# Fitting a minibinder to a Myxococcota nucleotidyltransferase

A phenylalanine, sharing a strand with a nearby methionine, is the most distinctive residue of this site on a nucleotidyltransferase family protein from Myxococcota. Arginines and small hydrophobic patches lie around it.

Target sequence: MNIVDELHAIAGALRDAGIPYAVCGGIAVTAHGATRSTKDIDIAIAREHLTSALAAVAPLGYSIPAAPMTFGVGTAQERHVQRVNKIVGAHHLVLDLLIAEAAYQGVLDDRIEVALPAGTVAFVSRETLLRMKRLAGRAIDLADIEKLEGGSDA

Starting minibinder, 66 residues: MKVTLALTKKQEKELYKKGIITSKNVTKKITAKPGEKPPASFYDDDNLPEPEANEPEDYVFVEIEI

Predicted complex (target, then binder):
Amino acid sequence: MNIVDELHAIAGALRDAGIPYAVCGGIAVTAHGATRSTKDIDIAIAREHLTSALAAVAPLGYSIPAAPMTFGVGTAQERHVQRVNKIVGAHHLVLDLLIAEAAYQGVLDDRIEVALPAGTVAFVSRETLLRMKRLAGRAIDLADIEKLEGGSDA
Amino acid sequence: MKVTLALTKKQEKELYKKGIITSKNVTKKITAKPGEKPPASFYDDDNLPEPEANEPEDYVFVEIEI
């Protein structure tokens, strides 16, 4: 199993279910021209579609949801994430559904569609990706910001 | 390989029922009390912020060998 094939399968399932989505996180960093590896797939969706998104990806093996994760409760940085695990044999893949509300409000609004060899995939805009990374603020996120701002002026 | 799952108690029961977690494959289990922060390694994900002390009250962290 490879992460690119998994991304296309997940994106296809969400599209076929009519669920607006945008890829974010490390895969989006690569799509916006700053190379780095990542092990997880991060996708933003609206709260109203969370149940249907879980149903859409379950046939792909993303059927082991984690407990809901909430960050920054009671602050301007409040964020909600639903992790879903895929375990097949000795392989483990992670899908994180970032809920487009609270601090993530509006992250779907300026999404861009990118034509890739295996199909079209929607991504957060560069500006939205930078905002999401600033909210997270970890060392890897700050490094991603530096690459995205320093390496690309267009 | 080892996989850490962050679960509610209800989710843990369901995974035992489905055979995803078994007595043979569990290598570590931590039950978090309300307000207790889990070890950072449970949330050490490149694309997510570091964990904060705002986890669900009945959180269980189960490590399994797959």
């Amino acid at each position: 199993m490879n992460i690119v094939d998994e991304l296309h399968a997940i994106a296809g399932a969400l599209r076929d279910a009519g669920i607006p989505y945008a890829v974010c996180g490390g895969i989006a960093v690569t799509a916006h021209g700053a190379t780095r590896s990542t092990k997880d797939i991060d996708i933003a969706i609206a709260r109203e579609h969370l149940t249907s998104a879980l149903a859409a990806v379950a046939p792909l093996g993303y059927s082991i949801p984690a407990a809901p994760m909430t960050f920054g409760v009671g602050t301007a940085q409040e964020r909600h994430v639903q992790r879903v695990n895929k375990i097949v044999g000795a392989h483990h893949l992670v899908l994180d559904l970032l809920i487009a509300e609270a601090a993530y409000q509006g992250v779907l609004d300026d999404r861009i569609e990118v034509a890739l060899p295996a199909g079209t995939v929607a991504f957060v805009s560069r500006e939205t990706l930078l905002r999401m990374k600033r909210l997270a603020g970890r060392a890897i996120d700050l490094a991603d910001i530096e690459k995205l701002e320093g390496g690309s002026d267009a | 390989m080892k996989v850490t799952l962050a679960l509610t108690k209800k989710q843990e029961k369901e995974l035992y029922k489905k055979g995803i977690i078994t007595s043979k494959n569990v290598t570590k289990k931590i039950t978090a009390k309300p307000g207790e922060k889990p070890p950072a390694s449970f949330y050490d994900d490149d694309n997510l912020p570091e964990p904060e002390a705002n986890e669900p009250e009945d959180y269980v962290f189960v490590e399994i060998e797959i």

All structures here are models, and each effect on binding comes from a computed interface score rather than an experiment. Every variant is built from and compared with the reference, the best design so far. Target residues are labelled as such; all others belong to the binder.

## Variant 1

L5V/L7V/E50T/E52D is predicted to be severely damaging. In the starting design, strand residue L5 rests against target N85, and loop residue E52 hydrogen-bonds to the backbone of target G72. Shorter side chains might fall short of both, but the variant has no reliable docked model to confirm this.

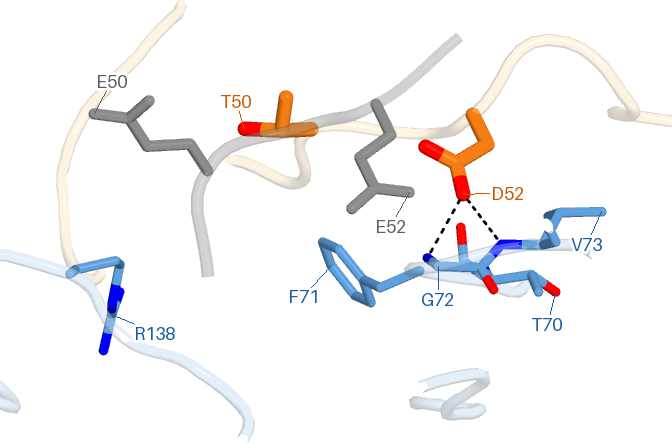
E52D and E50T near target F71 and G72, with old side chains gray, new ones orange and target residues blue. These views use one predicted model apiece and draw its polar contacts as dashes; the text goes by what most predictions agree on, which may be fewer bonds.

## Variant 2

E50R/Y59W underperforms in silico. E50 only grazes target F71, while Y59, in the third strand, leans on target A67. Reversed charge or a larger ring could be responsible; the variant's placement is too uncertain to tell.

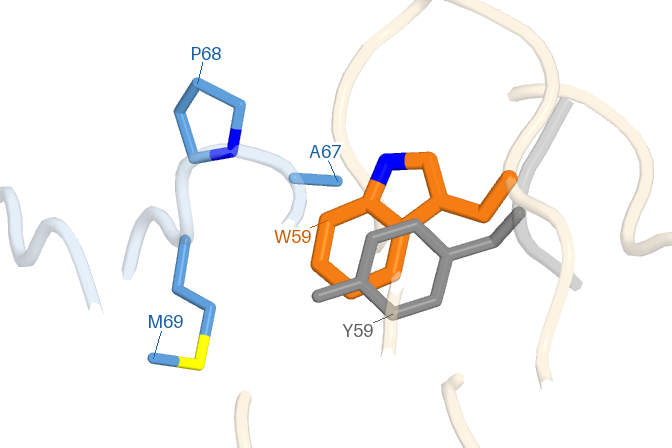
Y59W beside target A67, P68 and M69.

## Variant 3

A32L/N47T/L48K/P49S is predicted to be tolerated, without displacing the reference. In the long loop, T47 still touches target D42 but lacks the asparagine's hydrogen bond. K48 trades target V81 for F71 and approaches the like charge of target R83, while S49 makes only glancing contacts. Position 32 stays off the interface.

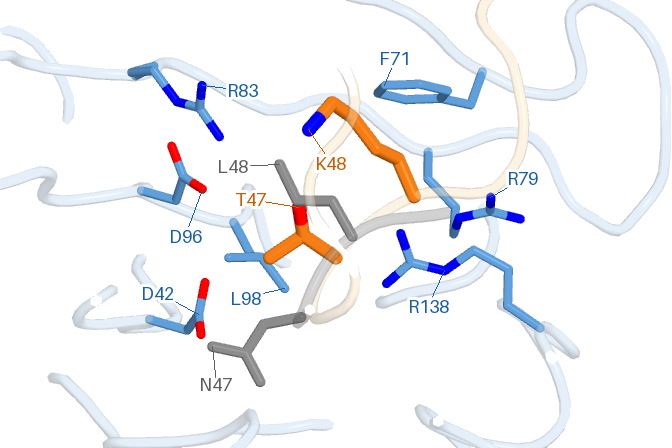
N47T and L48K among target D42, F71, R83 and R138.

## Variant 4

By the score, L5H/I20R/P49Y/E50L is far inferior. Polar side chains replace L5 and I20, which cover target N85 and I64, and a bulky ring replaces P49 against target F71. Weakened hydrophobic packing is plausible, though no dependable complex emerges.

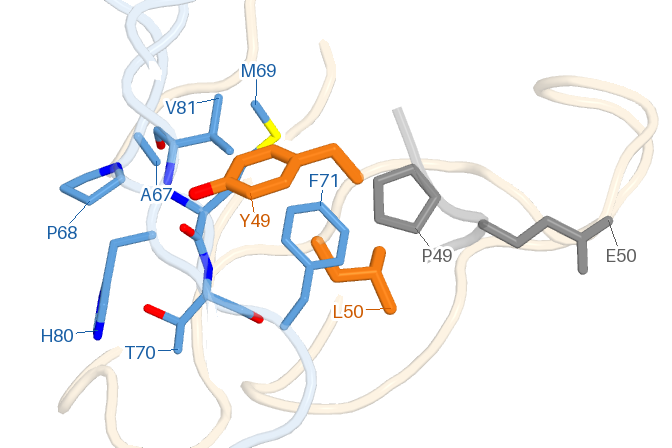
P49Y and E50L overlaid on the reference pose, near target M69 and F71.

## Variant 5

A6V/D46A/L48K/E55Y is predicted to be highly advantageous and becomes the reference. Where E55 had no lasting partner, Y55 lies across target A67, P68 and M69, a nonpolar surface suited to an aromatic ring. V6 keeps the backbone hydrogen bond with target A67, while positions 46 and 48 release target R138.

The binder also resettles: E50 reaches target M69 and forms a salt bridge with target R83, as P49 and Y59 lose their packing. The tyrosine is an attractive explanation, but it is not tested alone.

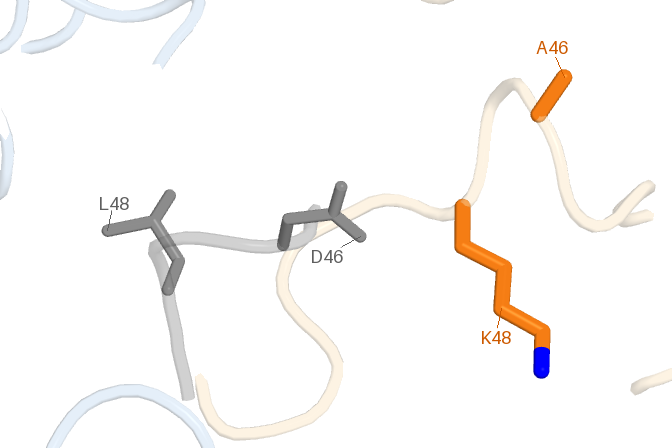
L48K and D46A, with the old binder overlaid on the new pose and no target residue near enough to draw.

## Variant 6

Q11V/N54Q is predicted to be harmless, and the reference stands. In the helix, Q11 hydrogen-bonds to the backbone of target P65, A66 and A67; valine merely touches target P65, so those bonds appear dispensable here. Q54 retains the backbone pairing with target T70 and the contact with target V73.

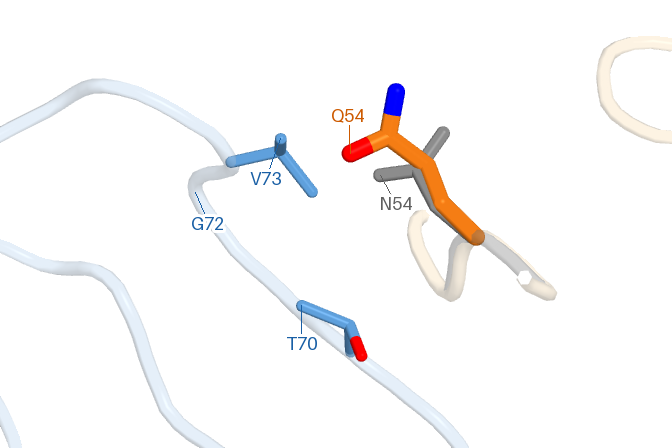
N54Q alongside target T70, G72 and V73.

## Variant 7

L7M/A53S/P56N/I66L underperforms badly in silico. S53 abandons the alanine's seat against target M69 and F71, and N56 leaves target P68. The binder moves, breaking the bridge from E50 to target R83. Terminal L66 adds target A90 to its contacts and M7 remains peripheral, so the loop is the likelier source of trouble.

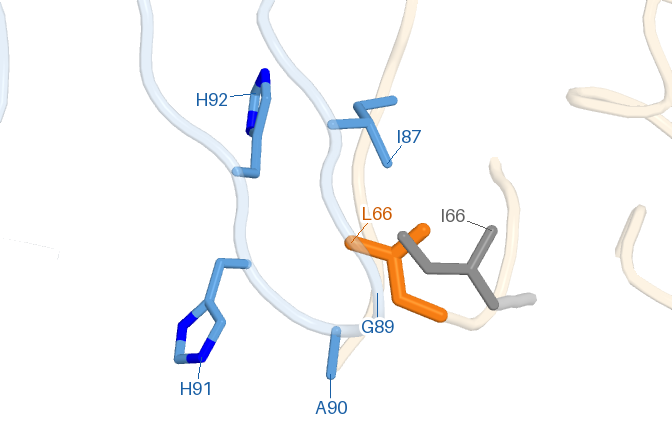
I66L near target I87 and A90.

## Variant 8

A heavy penalty makes L5Q/E50I/Y55Q/P56M far inferior by the score. It removes the leucine against target I64 and N85, the glutamate paired with target R83, and the tyrosine and proline over target P68. With so much altered and no trustworthy model of the complex, blame cannot be assigned.

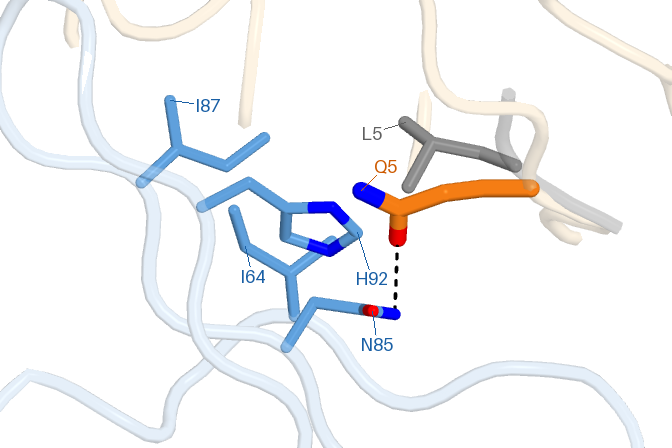
L5Q amid target I64, N85, I87 and H92.

## Variant 9

V6A/N54D is predicted to be harmful. Both positions keep their backbone hydrogen bonds, to target A67 and T70 respectively, so the contacts offer no explanation. Valine favors strand structure more than alanine does, which might matter at position 6.

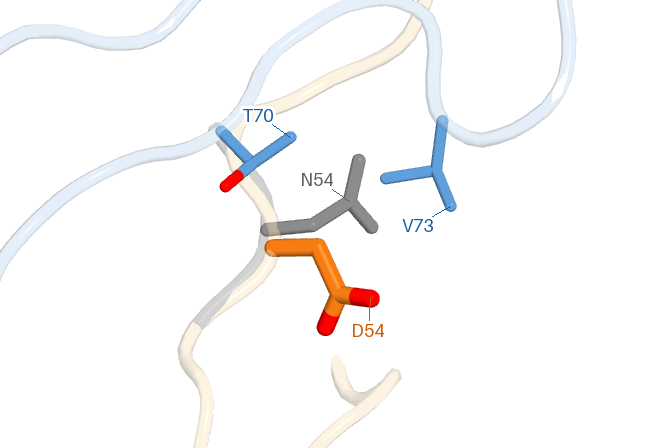
N54D beside target T70 and V73.

## Variant 10

L5A/Q11F/E50R/E52D is predicted to be very damaging. Arginine replaces the acidic partner of target R83, inviting repulsion, while alanine removes most of the side chain covering target I64 and N85. F11 also lacks glutamine's hydrogen-bonding amide. These remain inferences, since the variant cannot be placed reliably.

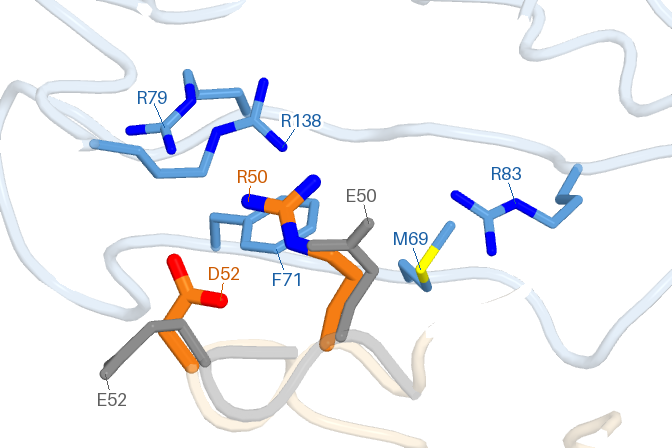
E50R and E52D near target F71, R83 and R138.

## Variant 11

L5I/T8D/Q11L/N54H is inferior by the score. I5 touches target A66 instead of I64 and N85, and D8 only brushes target A67, where threonine sat firmly. L11 swaps hydrogen bonds for packing, and H54 keeps its predecessor's contacts. Because variant 6 tolerates losing the Q11 bonds, the strand substitutions are the stronger suspects.

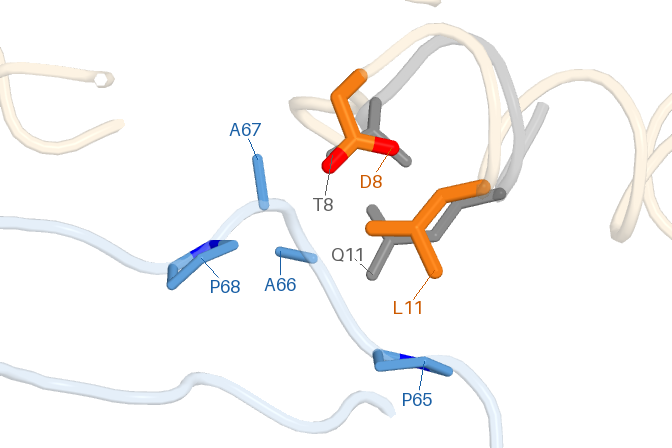
Q11L and T8D along target P65 to P68.

## Variant 12

E50Y/P56D outperforms the reference in silico and replaces it. Y50 gives up the salt bridge with target R83 but stays against target M69 and F71, and it both touches and hydrogen-bonds to target R138. Tyrosine plausibly suits this border between nonpolar and charged surface. D56 loses the proline's contact with target P68, and its separate effect is unknown.

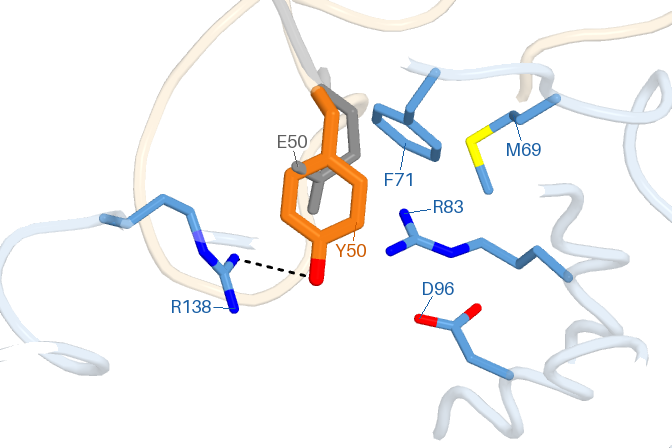
E50Y among target M69, F71, R83 and R138.

## Variant 13

T8Q/Q11N/A46V/N47Y is predicted to be strongly harmful. It alters T8 and Q11, both of which meet target A67, and enlarges loop residues that have little or no contact. No credible docking results, leaving the cause open.

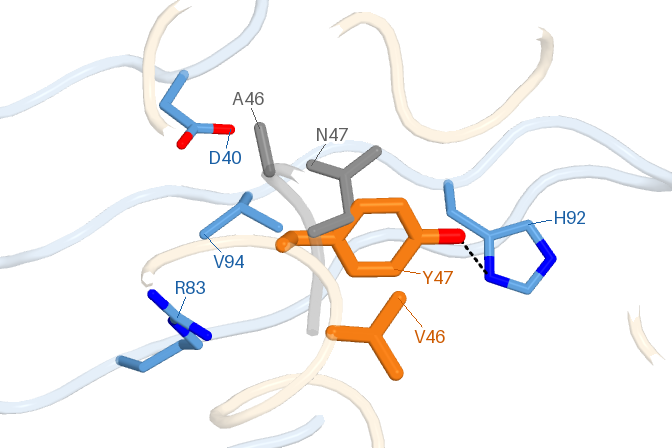
N47Y and A46V near target D40, R83, H92 and V94.

## Variant 14

In silico, V3L/L15K/A46M/I66S underperforms by a wide margin. Lysine replaces the helix leucine against target I64, serine replaces the isoleucine against target I87 and A90, and the residue facing target H92 grows. Polar groups probably fit those hydrophobic patches poorly, although the binding geometry is unresolved.

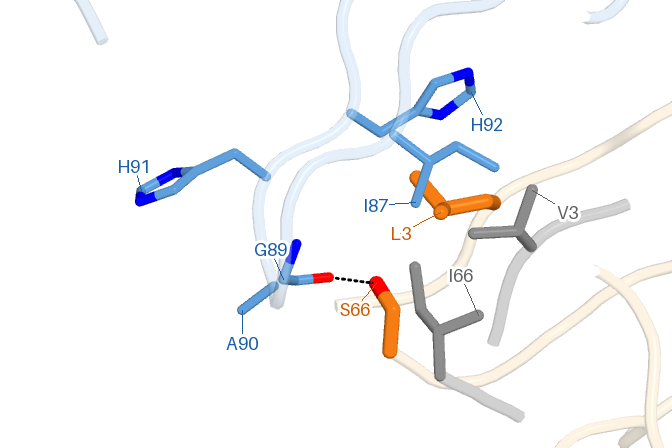
V3L and I66S near target I87, A90 and H92.

## Variant 15

A32L/A46L/P49D/N54D is predicted to be helpful and is carried forward as the reference. Unlike alanine, L46 reaches target H92 and V94, and its backbone hydrogen-bonds to target R83. D49 settles against target R138, D45 gains a salt bridge with target K39, and Y50 now touches target R83. L32 remains out of contact and D54 keeps the same partners, suggesting that the gain arises around positions 46 and 49.

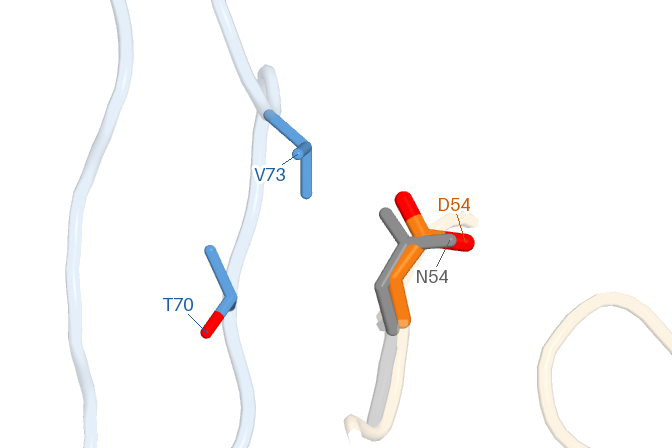
N54D next to target T70 and V73.

## Variant 16

L46S/Y50F/A53P/Y55E is predicted to be deeply damaging. S46, P53 and E55 all disengage, and F50 only skims target T70 and F71. The binder repositions, losing the D45 salt bridge and the D54 backbone bond. New packing by V6 and P51 evidently cannot compensate, and the role of the missing Y50 hydroxyl is not isolated.

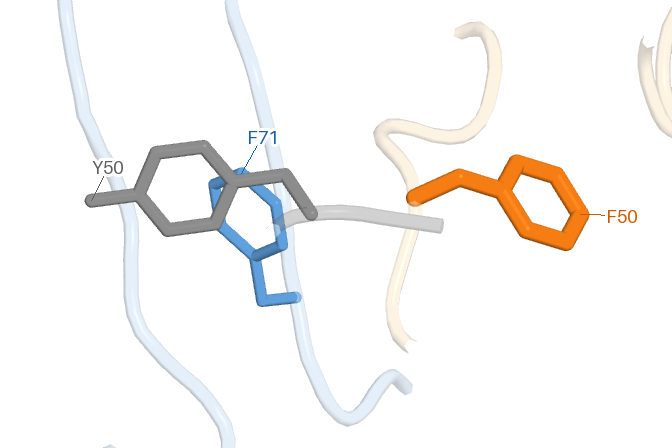
Y50F beside target F71, with the old binder overlaid on the new pose.

## Variant 17

L7N/L46S/Y50L/A53V proves far inferior by the score. S46 again lets go of target H92 and V94, L50 scarcely reaches target F71, and V53 loses target M69 and F71. The D45 and D54 bonds disappear too, even with Y55 retained. The loop's contacts seem to depend on one another.

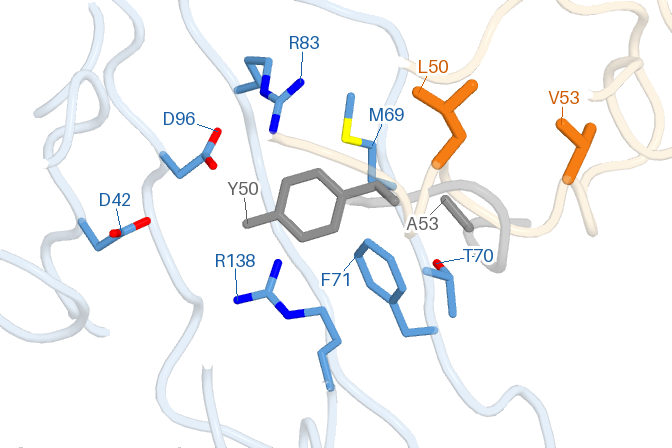
Y50L and A53V near target M69, F71 and R83.

## Variant 18

Q11F/Y50M/A53V/I66N is predicted to be severely harmful. Y50 and A53, both seated on target M69 and F71, change together, while polar asparagine replaces the isoleucine against target I87. Loss of fit at either patch could contribute, but no convincing bound arrangement is found.

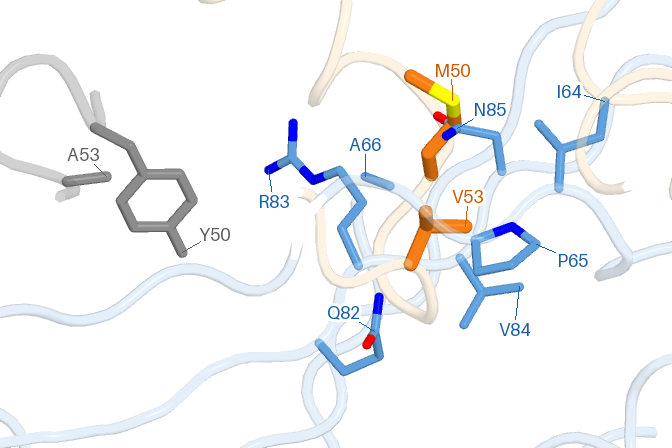
Y50M and A53V overlaid on the reference pose, near target I64 to A66 and Q82 to N85.

## Variant 19

V3T/L5F/L46M/I66V underperforms greatly in silico. T3 adds a hydrogen bond to target H92, F5 extends to target I64 and H92, and M46 preserves the leucine's contacts. However, V66 pulls back from target I87, Y55 loses target P68 and M69, and the D45 salt bridge breaks. Local gains may come at the expense of fit elsewhere.

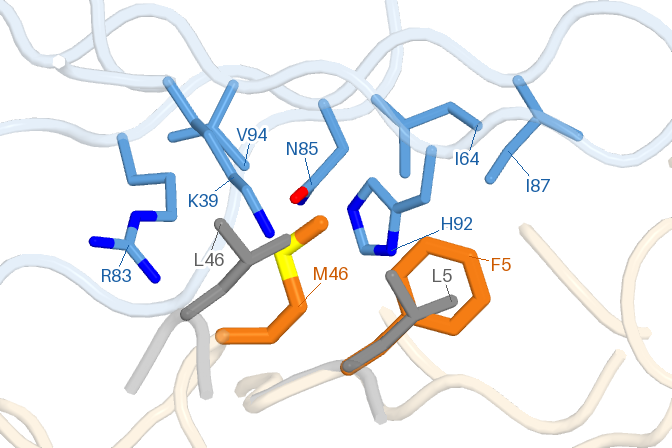
L46M and L5F among target I64, N85, I87, H92 and V94.

## What the target asks of a binder

Variant 15 is the best design overall. It carries A6V/A32L/D46L/L48K/P49D/E50Y/N54D/E55Y/P56D, has a confidently modelled interface, and is predicted to be far superior to the start.

Final sequence: MKVTLVLTKKQEKELYKKGIITSKNVTKKITLKPGEKPPASFYDDLNKDYPEADYDEDYVFVEIEI

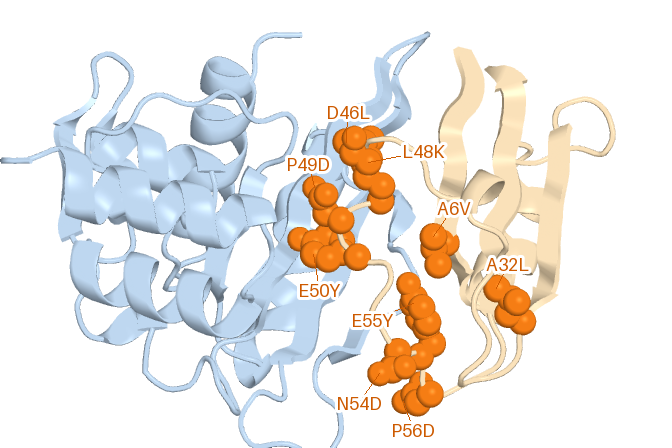
The final complex, with the target pale blue, the binder pale orange and side chains that differ from the start as orange spheres.

The predictions favor a loop that wraps target M69 and F71, with tyrosines at positions 50 and 55 and a small alanine at 53. They also favor leucine at 46 against target H92 and V94, and aspartates at 45 and 49 near target K39 and R138. Backbone hydrogen bonds from positions 6 and 54 to target A67 and T70 survive several side-chain changes.

Elsewhere, the preferred side chains are aliphatic: V3 against target H92, L5 and I66 around target I87, and L15 and I20 against target I64. Variants that replace L5, A53 or I66, or remove either loop tyrosine, always fare worse, though always alongside other substitutions. The predictions therefore discourage those changes, along with polar groups on the hydrophobic patches and arginine at position 50, near target R83.